# Mutational analysis of a minibinder against peptide deformylase

The target is peptide deformylase from Rhodobacterales, an enzyme that removes the N-terminal formyl group from newly made proteins.

Target sequence: MIRPILQHPDPLLRRICDRVPEISDEIKALASDMLETMYDAPGRGLAAPQVGELIRLFVIDTTWKEGAATPIVFVNPQIIATAPEQQTNAEACLSISDQSLDIARPSWVDVVWTDLNGTEKHDRFDGFAAACICHENDHLNGKLILDYEVAA

Starting 85-residue minibinder: QLRARLRRARNAATLERRLRRIRRALRRGESIPRLRARLVAAAFFLEITNDPELARRFERRIRALARAIDAADRRRRRRRRRRRQ

Here is the predicted structure of the unmutated complex.
Amino acid sequence: MIRPILQHPDPLLRRICDRVPEISDEIKALASDMLETMYDAPGRGLAAPQVGELIRLFVIDTTWKEGAATPIVFVNPQIIATAPEQQTNAEACLSISDQSLDIARPSWVDVVWTDLNGTEKHDRFDGFAAACICHENDHLNGKLILDYEVAA
Amino acid sequence: QLRARLRRARNAATLERRLRRIRRALRRGESIPRLRARLVAAAFFLEITNDPELARRFERRIRALARAIDAADRRRRRRRRRRRQ
Repeated sequence: MIRPILQHPDPLLRRICDRVPEISDEIKALASDMLETMYDAPGRGLAAPQVGELIRLFVIDTTWKEGAATPIVFVNPQIIATAPEQQTNAEACLSISDQSLDIARPSWVDVVWTDLNGTEKHDRFDGFAAACICHENDHLNGKLILDYEVAA
Repeated sequence: QLRARLRRARNAATLERRLRRIRRALRRGESIPRLRARLVAAAFFLEITNDPELARRFERRIRALARAIDAADRRRRRRRRRRRQ
């Protein structure tokens, strides 16, 4: 199901999201709807608060526009380490109309998360995937790209 | 038992709706990357249902739609090459 994407300044976008206690059928259905919604928009990332669900879940696919689709679902993600080196990318948000901002992010992140099978995952992401993960993780903490200063 | 049958019926309806949407979008000329991504999302949903009955019903239909999208991609690439020449 395509879900409505909440638009800034909707106050739900500023909430701190709750941990997902278990991988239920409802969580699996939400993740699937979020992927469908992300591809329809179109986007490379979508966080649960953007569809009105205040839980720590987001989805990404950073390859589908240029190659094979590679969706990843992050349940209860935690960024546990970041590169000291920064990268600057133009970022847009599906919840913010007509704005692209240059945002500095770590060049890589180490992430722990749970997948939809309940398996704990640990991996390092770099490049655009690292930036995308930081962007979606910010949504779980009520943070938007509007909160950043323009990169020099 | 009744709960499981209702769940299967709801999941089947979701798959039918998603596949119908993809077929319509293909006819309307939606971009190939988006069509492929929509189909991946449908296949992902089928996989997470973990339901062999739904797999038997929908896997061949998903593969057929993948082939239809690939054929459209080839037709659109040939048209673009002719326009450049």

The site centers on a helical stretch of the target from Asp25 to Asp40, together with nearby residues including Trp64, Pro71, Val73 and Leu116. All structures and binding outcomes here are computed predictions, not assay measurements. Each trial mutates the parent, meaning the best binder so far.

## 1. I48T

Binder Ile48, in helix 2, rests against target Lys28. The predicted effect of I48T is unfavorable for binding, and the parent stays. Threonine keeps the contact, so the cost may lie in its smaller nonpolar surface.

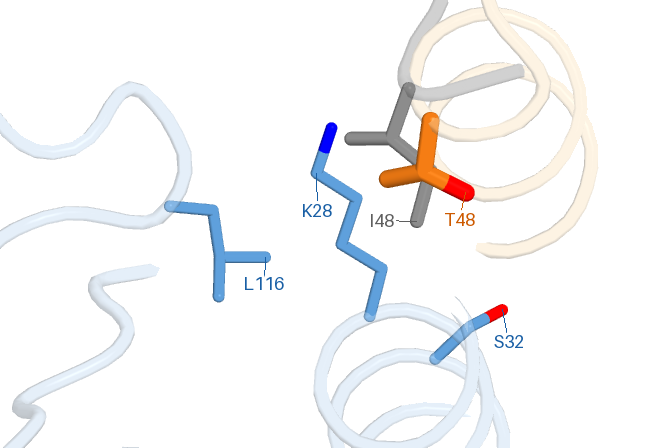
I48T with target Lys28, Ser32 and Leu116 (old side chain gray, new orange, target residues blue). Throughout, dashed lines are the polar contacts of just the one model drawn; the text goes by what most predictions agree on, which may be fewer bonds.

## 2. F45R

Binder Phe45, in helix 2, lies against target Ser32. F45R is predicted to make binding stronger, and the mutation is carried forward. Arg45 contacts target Ala29 and Ser32 and forms a salt bridge with Asp33, probably matching this acidic surface better.

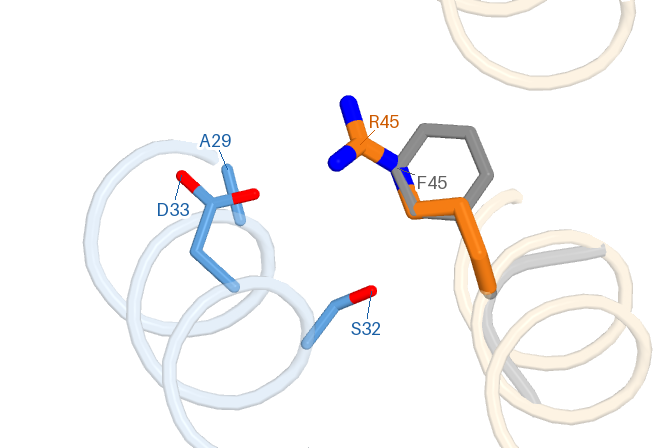
F45R with target Ala29, Ser32 and Asp33.

## 3. R34E

Binder Arg34, in helix 2, pairs with target Asp40, touches Trp64 and hydrogen-bonds to the backbone of Tyr39 and Asp40. Following R34E, the target is expected to be bound far worse than by the parent, which stays. Glu34 retains only the Trp64 contact, and its negative charge may repel Asp40.

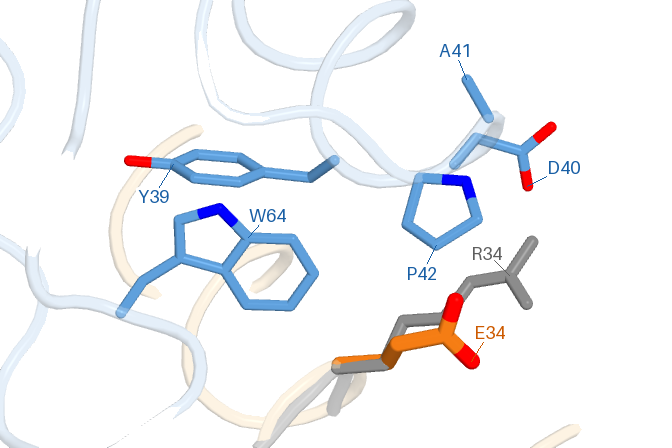
R34E with target Tyr39, Asp40 and Trp64.

## 4. P33K

Binder Pro33, in helix 2, contacts target Lys65. With P33K, the modelled binder holds the target far less firmly, and the mutation is dropped. Lys33 still meets Lys65, but binder Arg34 loses its salt bridge. Charge repulsion or the loss of proline's rigidity could be responsible.

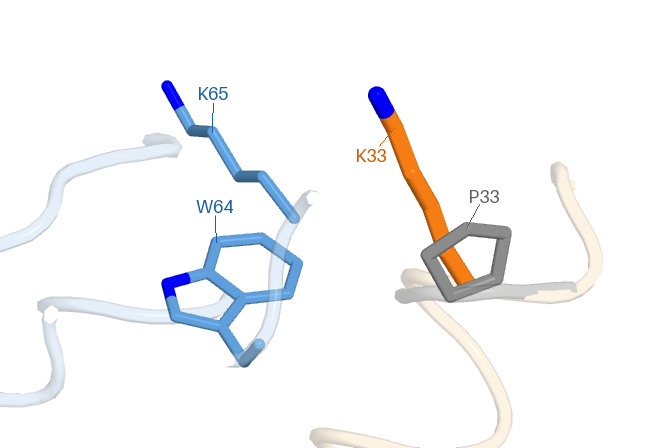
P33K with target Trp64 and Lys65.

## 5. R17P, R18K and F44A

In binder helix 1, Arg17 has no stable contact, while Arg18 bonds with target Ser32, Asp33 and Glu36. In helix 2, Phe44 nestles among target Ser32, Leu35, Val73 and Leu116. Against the parent, this variant is predicted to bind much more weakly and is discarded.

The binder shifts: Pro17 has no lasting partner, Lys18 pairs only with target Glu36, and Ala44 merely grazes the surface. Lost hydrophobic packing and a proline-distorted helix are both plausible causes.

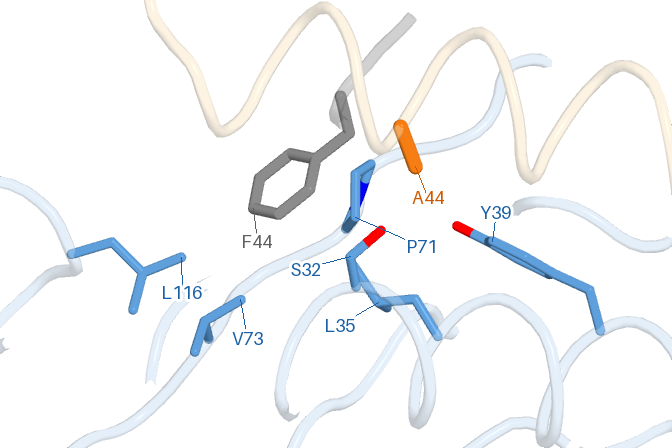
F44A with target Leu35, Val73 and Leu116.

## 6. R7H, A37L and R45M

Binder Arg7 (helix 1) and Arg45 pair with target Asp25 and Asp33, respectively, and binder Ala37 (helix 2) sits against target Tyr39 and Trp64. For predicted binding, the combination is highly detrimental, and the parent stays. No reliable binding arrangement emerges. Crowding at position 37 or removal of two positive charges may contribute.

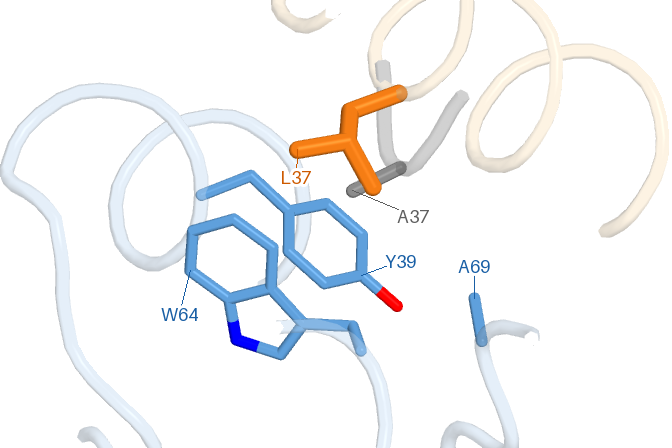
A37L with target Tyr39, Trp64 and Ala69.

## 7. I48T

This mutation recurs in the parent carrying Arg45, where binder Ile48 still touches target Lys28. Its computed effect is unfavorable for binding, and it is dropped. Thr48 keeps the contact, though probably with poorer nonpolar packing, and the distant binder Arg34 loses its polar bonds.

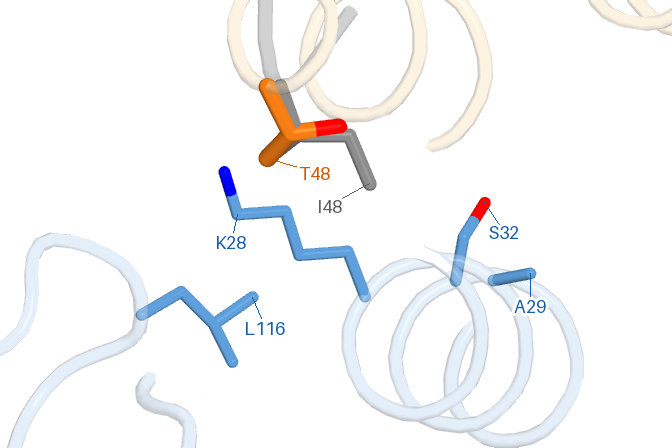
I48T with target Lys28, Ala29, Ser32 and Leu116.

## 8. I48L

Binder Ile48, against target Lys28, becomes its isomer leucine. The mutation is predicted to make binding weaker, so the parent stays. Leu48 reaches both target Lys28 and Leu116, and the contacts do not explain the decline. The position may prefer a side chain branched at the β-carbon.

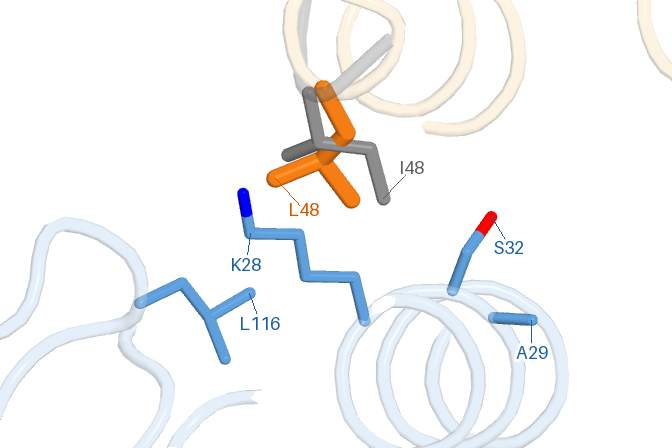
I48L with target Lys28, Ala29, Ser32 and Leu116.

## 9. R21E

Binder Arg21, in helix 1, forms a salt bridge with target Glu36. Following R21E, the target is expected to be bound worse than by the parent, which is retained. Glu21 lies close to Glu36, presumably turning attraction into repulsion.

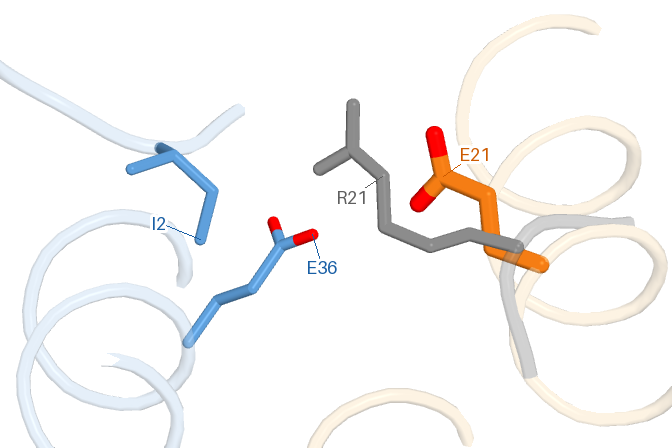
R21E with target Ile2 and Glu36.

## 10. T14V, R34L and I48V

Binder Thr14, in helix 1, has no stable contact, Arg34 engages target Tyr39, Asp40 and Trp64, and binder Ile48 touches target Lys28. With these mutations, the modelled binder holds the target more firmly and becomes the parent.

Val14 brushes target Met1, Leu34 lies against target Tyr39 and Trp64, and Val48 keeps its contact. Binder Arg21 now pairs with target Asp40. Leucine plausibly suits the aromatic rings, but no mutation can be credited individually.

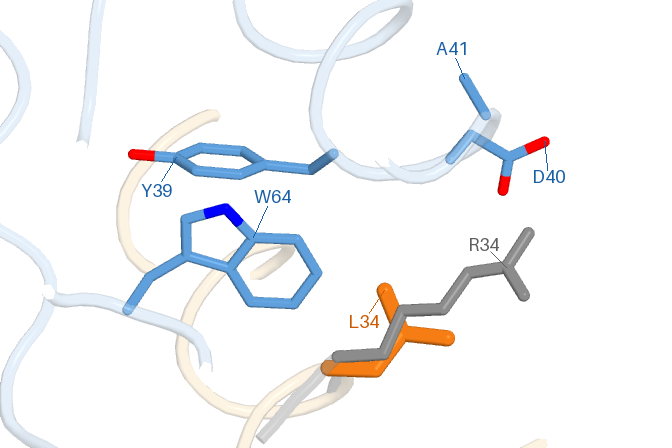
R34L with target Tyr39, Asp40 and Trp64.

## 11. R7Q, R45Y and V48T

Binder Arg7 and Arg45 pair with target Asp25 and Asp33, and binder Val48 meets target Lys28. Relative to the parent, the variant is predicted to bind far more weakly and is discarded. Gln7 hardly reaches target Asp25, Tyr45 touches only target Ser32, and Thr48 contacts target Leu116 and makes a backbone hydrogen bond with Lys28. The lost salt bridges may outweigh these additions.

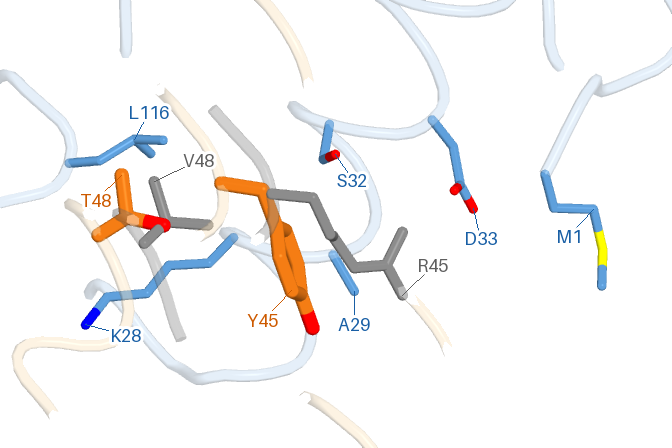
R45Y and V48T with target Lys28, Ser32, Asp33 and Leu116.

## 12. A37G

Binder Ala37 fits against target Tyr39 and Trp64. As far as predicted binding goes, A37G is detrimental, and alanine stays. Gly37 scarcely reaches either ring, and binder Leu34 loses contact with Trp64, suggesting that the methyl group fills a small gap.

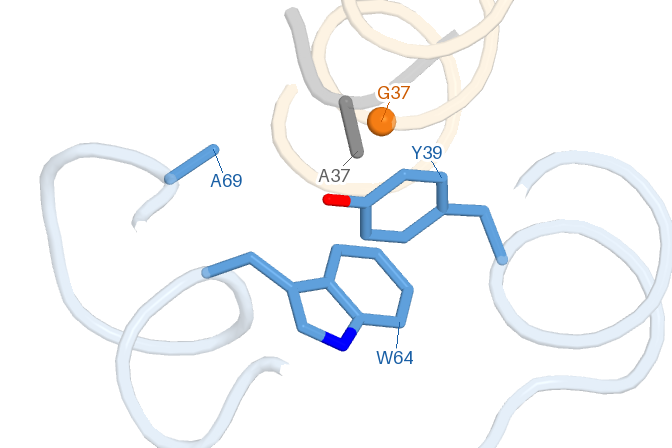
A37G with target Tyr39, Trp64 and Ala69.

## 13. R18Q

Binder Arg18 hydrogen-bonds to target Ser32 and forms salt bridges with Asp33 and Glu36. The predicted effect of R18Q is favorable for binding, and it is carried forward. Gln18 simply rests against target Glu36, which gains a salt bridge to binder Arg45. The mutation may relieve competition between two arginines for the same acidic patch.

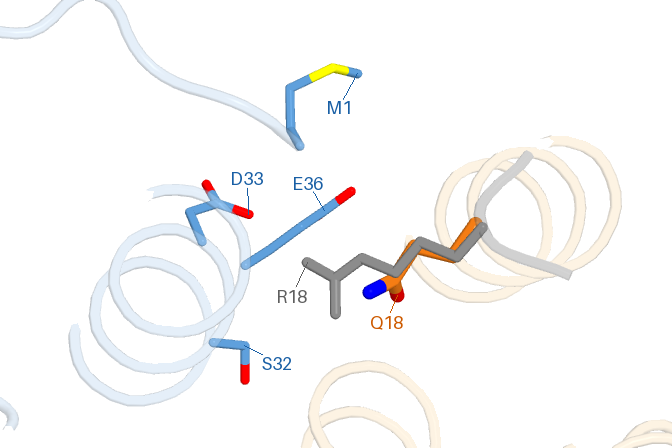
R18Q with target Ser32, Asp33 and Glu36.

## 14. R38A

Binder Arg38, in helix 2, pairs with target Asp40. R38A is expected to leave binding about as strong, and the parent stays. Ala38 makes no lasting contact. The salt bridge may be dispensable because binder Arg21 also engages Asp40.

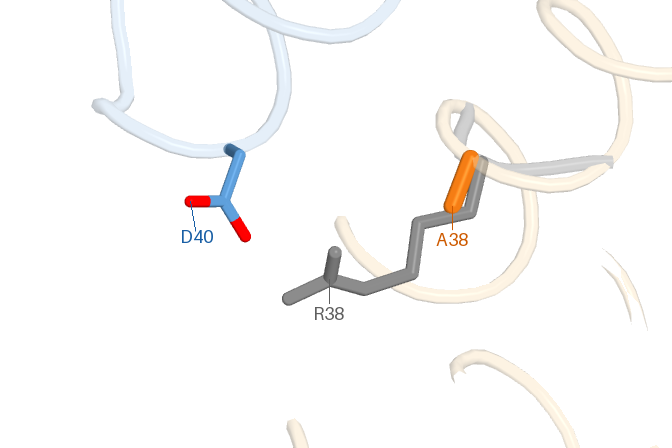
R38A with target Asp40.

## 15. R21L, A37M and V40W

Binder Arg21 contacts target Ile2, Glu36 and Asp40. In binder helix 2, Ala37 meets target Tyr39 and Trp64, while Val40 meets target Ala69 and Pro71. Following these mutations, the target is expected to be bound far worse than by the parent, which stays. The binder cannot be placed reliably, perhaps because larger side chains crowd the interface or salt bridges are removed.

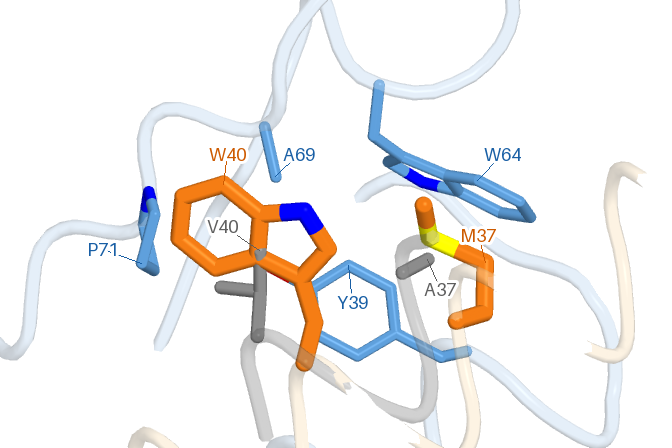
V40W and A37M with target Tyr39, Trp64, Ala69 and Pro71.

## 16. F58Y

Binder Phe58, in helix 3, has no persistent target contact. With F58Y, the modelled binder holds the target about as firmly, and the parent is kept. Tyr58 also lies outside the interface, which probably explains the tolerance.

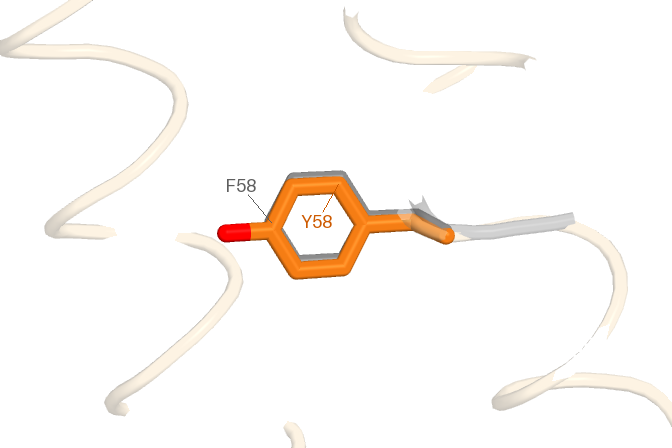
F58Y, with no target residue near enough to draw.

## 17. A37K, V40A and F44Y

Binder Ala37, Val40 and Phe44 cover a largely nonpolar target surface that includes Trp64, Pro71 and Leu35. Compared with the parent, the variant is predicted to bind far more weakly and is dropped. No dependable arrangement is found. A buried charge, reduced packing or an ill-fitting hydroxyl could each contribute.

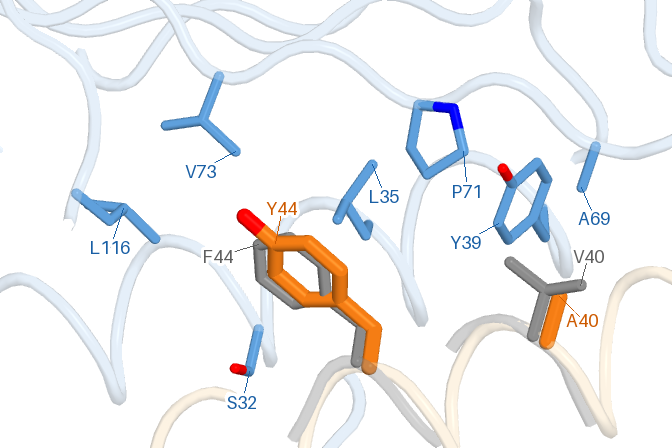
F44Y and V40A with target Leu35, Ala69, Pro71, Val73 and Leu116.

## 18. R17M

Binder Arg17 only grazes target Met1. For predicted binding, R17M is roughly neutral, and the parent stays. Met17 makes the same faint contact, and although binder Val14 settles against Met1, this edge of the site seems to contribute little.

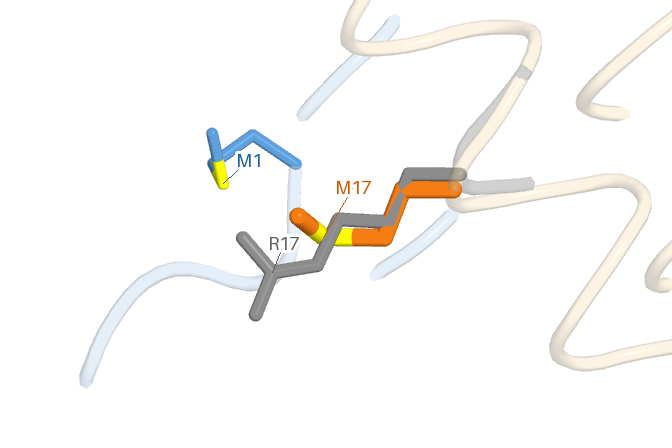
R17M with target Met1.

## Final design and preferences of the target

The best design arises in trial 13 and carries T14V, R18Q, R34L, F45R and I48V. It is predicted to bind far better than the starting design, with a confidently modelled interface.

Final sequence: QLRARLRRARNAAVLERQLRRIRRALRRGESIPLLRARLVAAAFRLEVTNDPELARRFERRIRALARAIDAADRRRRRRRRRRRQ

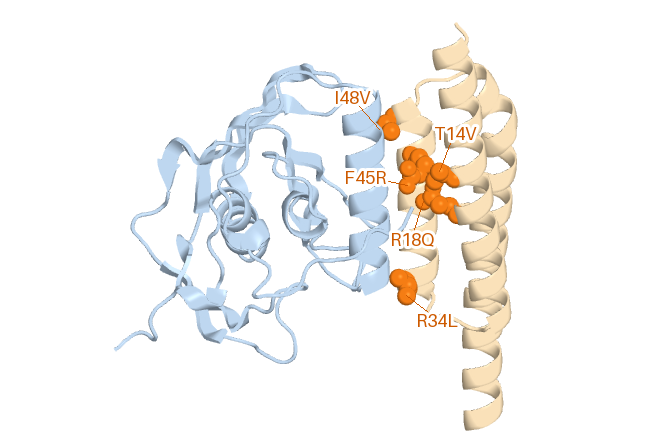
The final complex, with the target pale blue, the binder pale orange and side chains that differ from the start as orange spheres.

The predictions favor a closely fitting nonpolar face on binder helix 2: Leu34 and a small Ala37 by target Trp64, Val40 by target Pro71, Ala41 by target Tyr39, and Phe44 among target Leu35, Val73 and Leu116. Support for Leu34, Val40 and Phe44 comes only from contacts and combined mutations. Binder position 33 favors proline over lysine, and position 48 a nonpolar, β-branched side chain.

Around this face, binder arginines 7, 21 and 45 complement target Asp25, Asp33, Glu36 and Asp40. Not every salt bridge helps, since glutamine is preferred at binder position 18 and Arg38 is dispensable. The predictions disfavor glutamate at 21 or 34, glycine at 37, threonine or leucine at 48, and combinations that enlarge Ala37, replace Phe44 or remove both Arg7 and Arg45.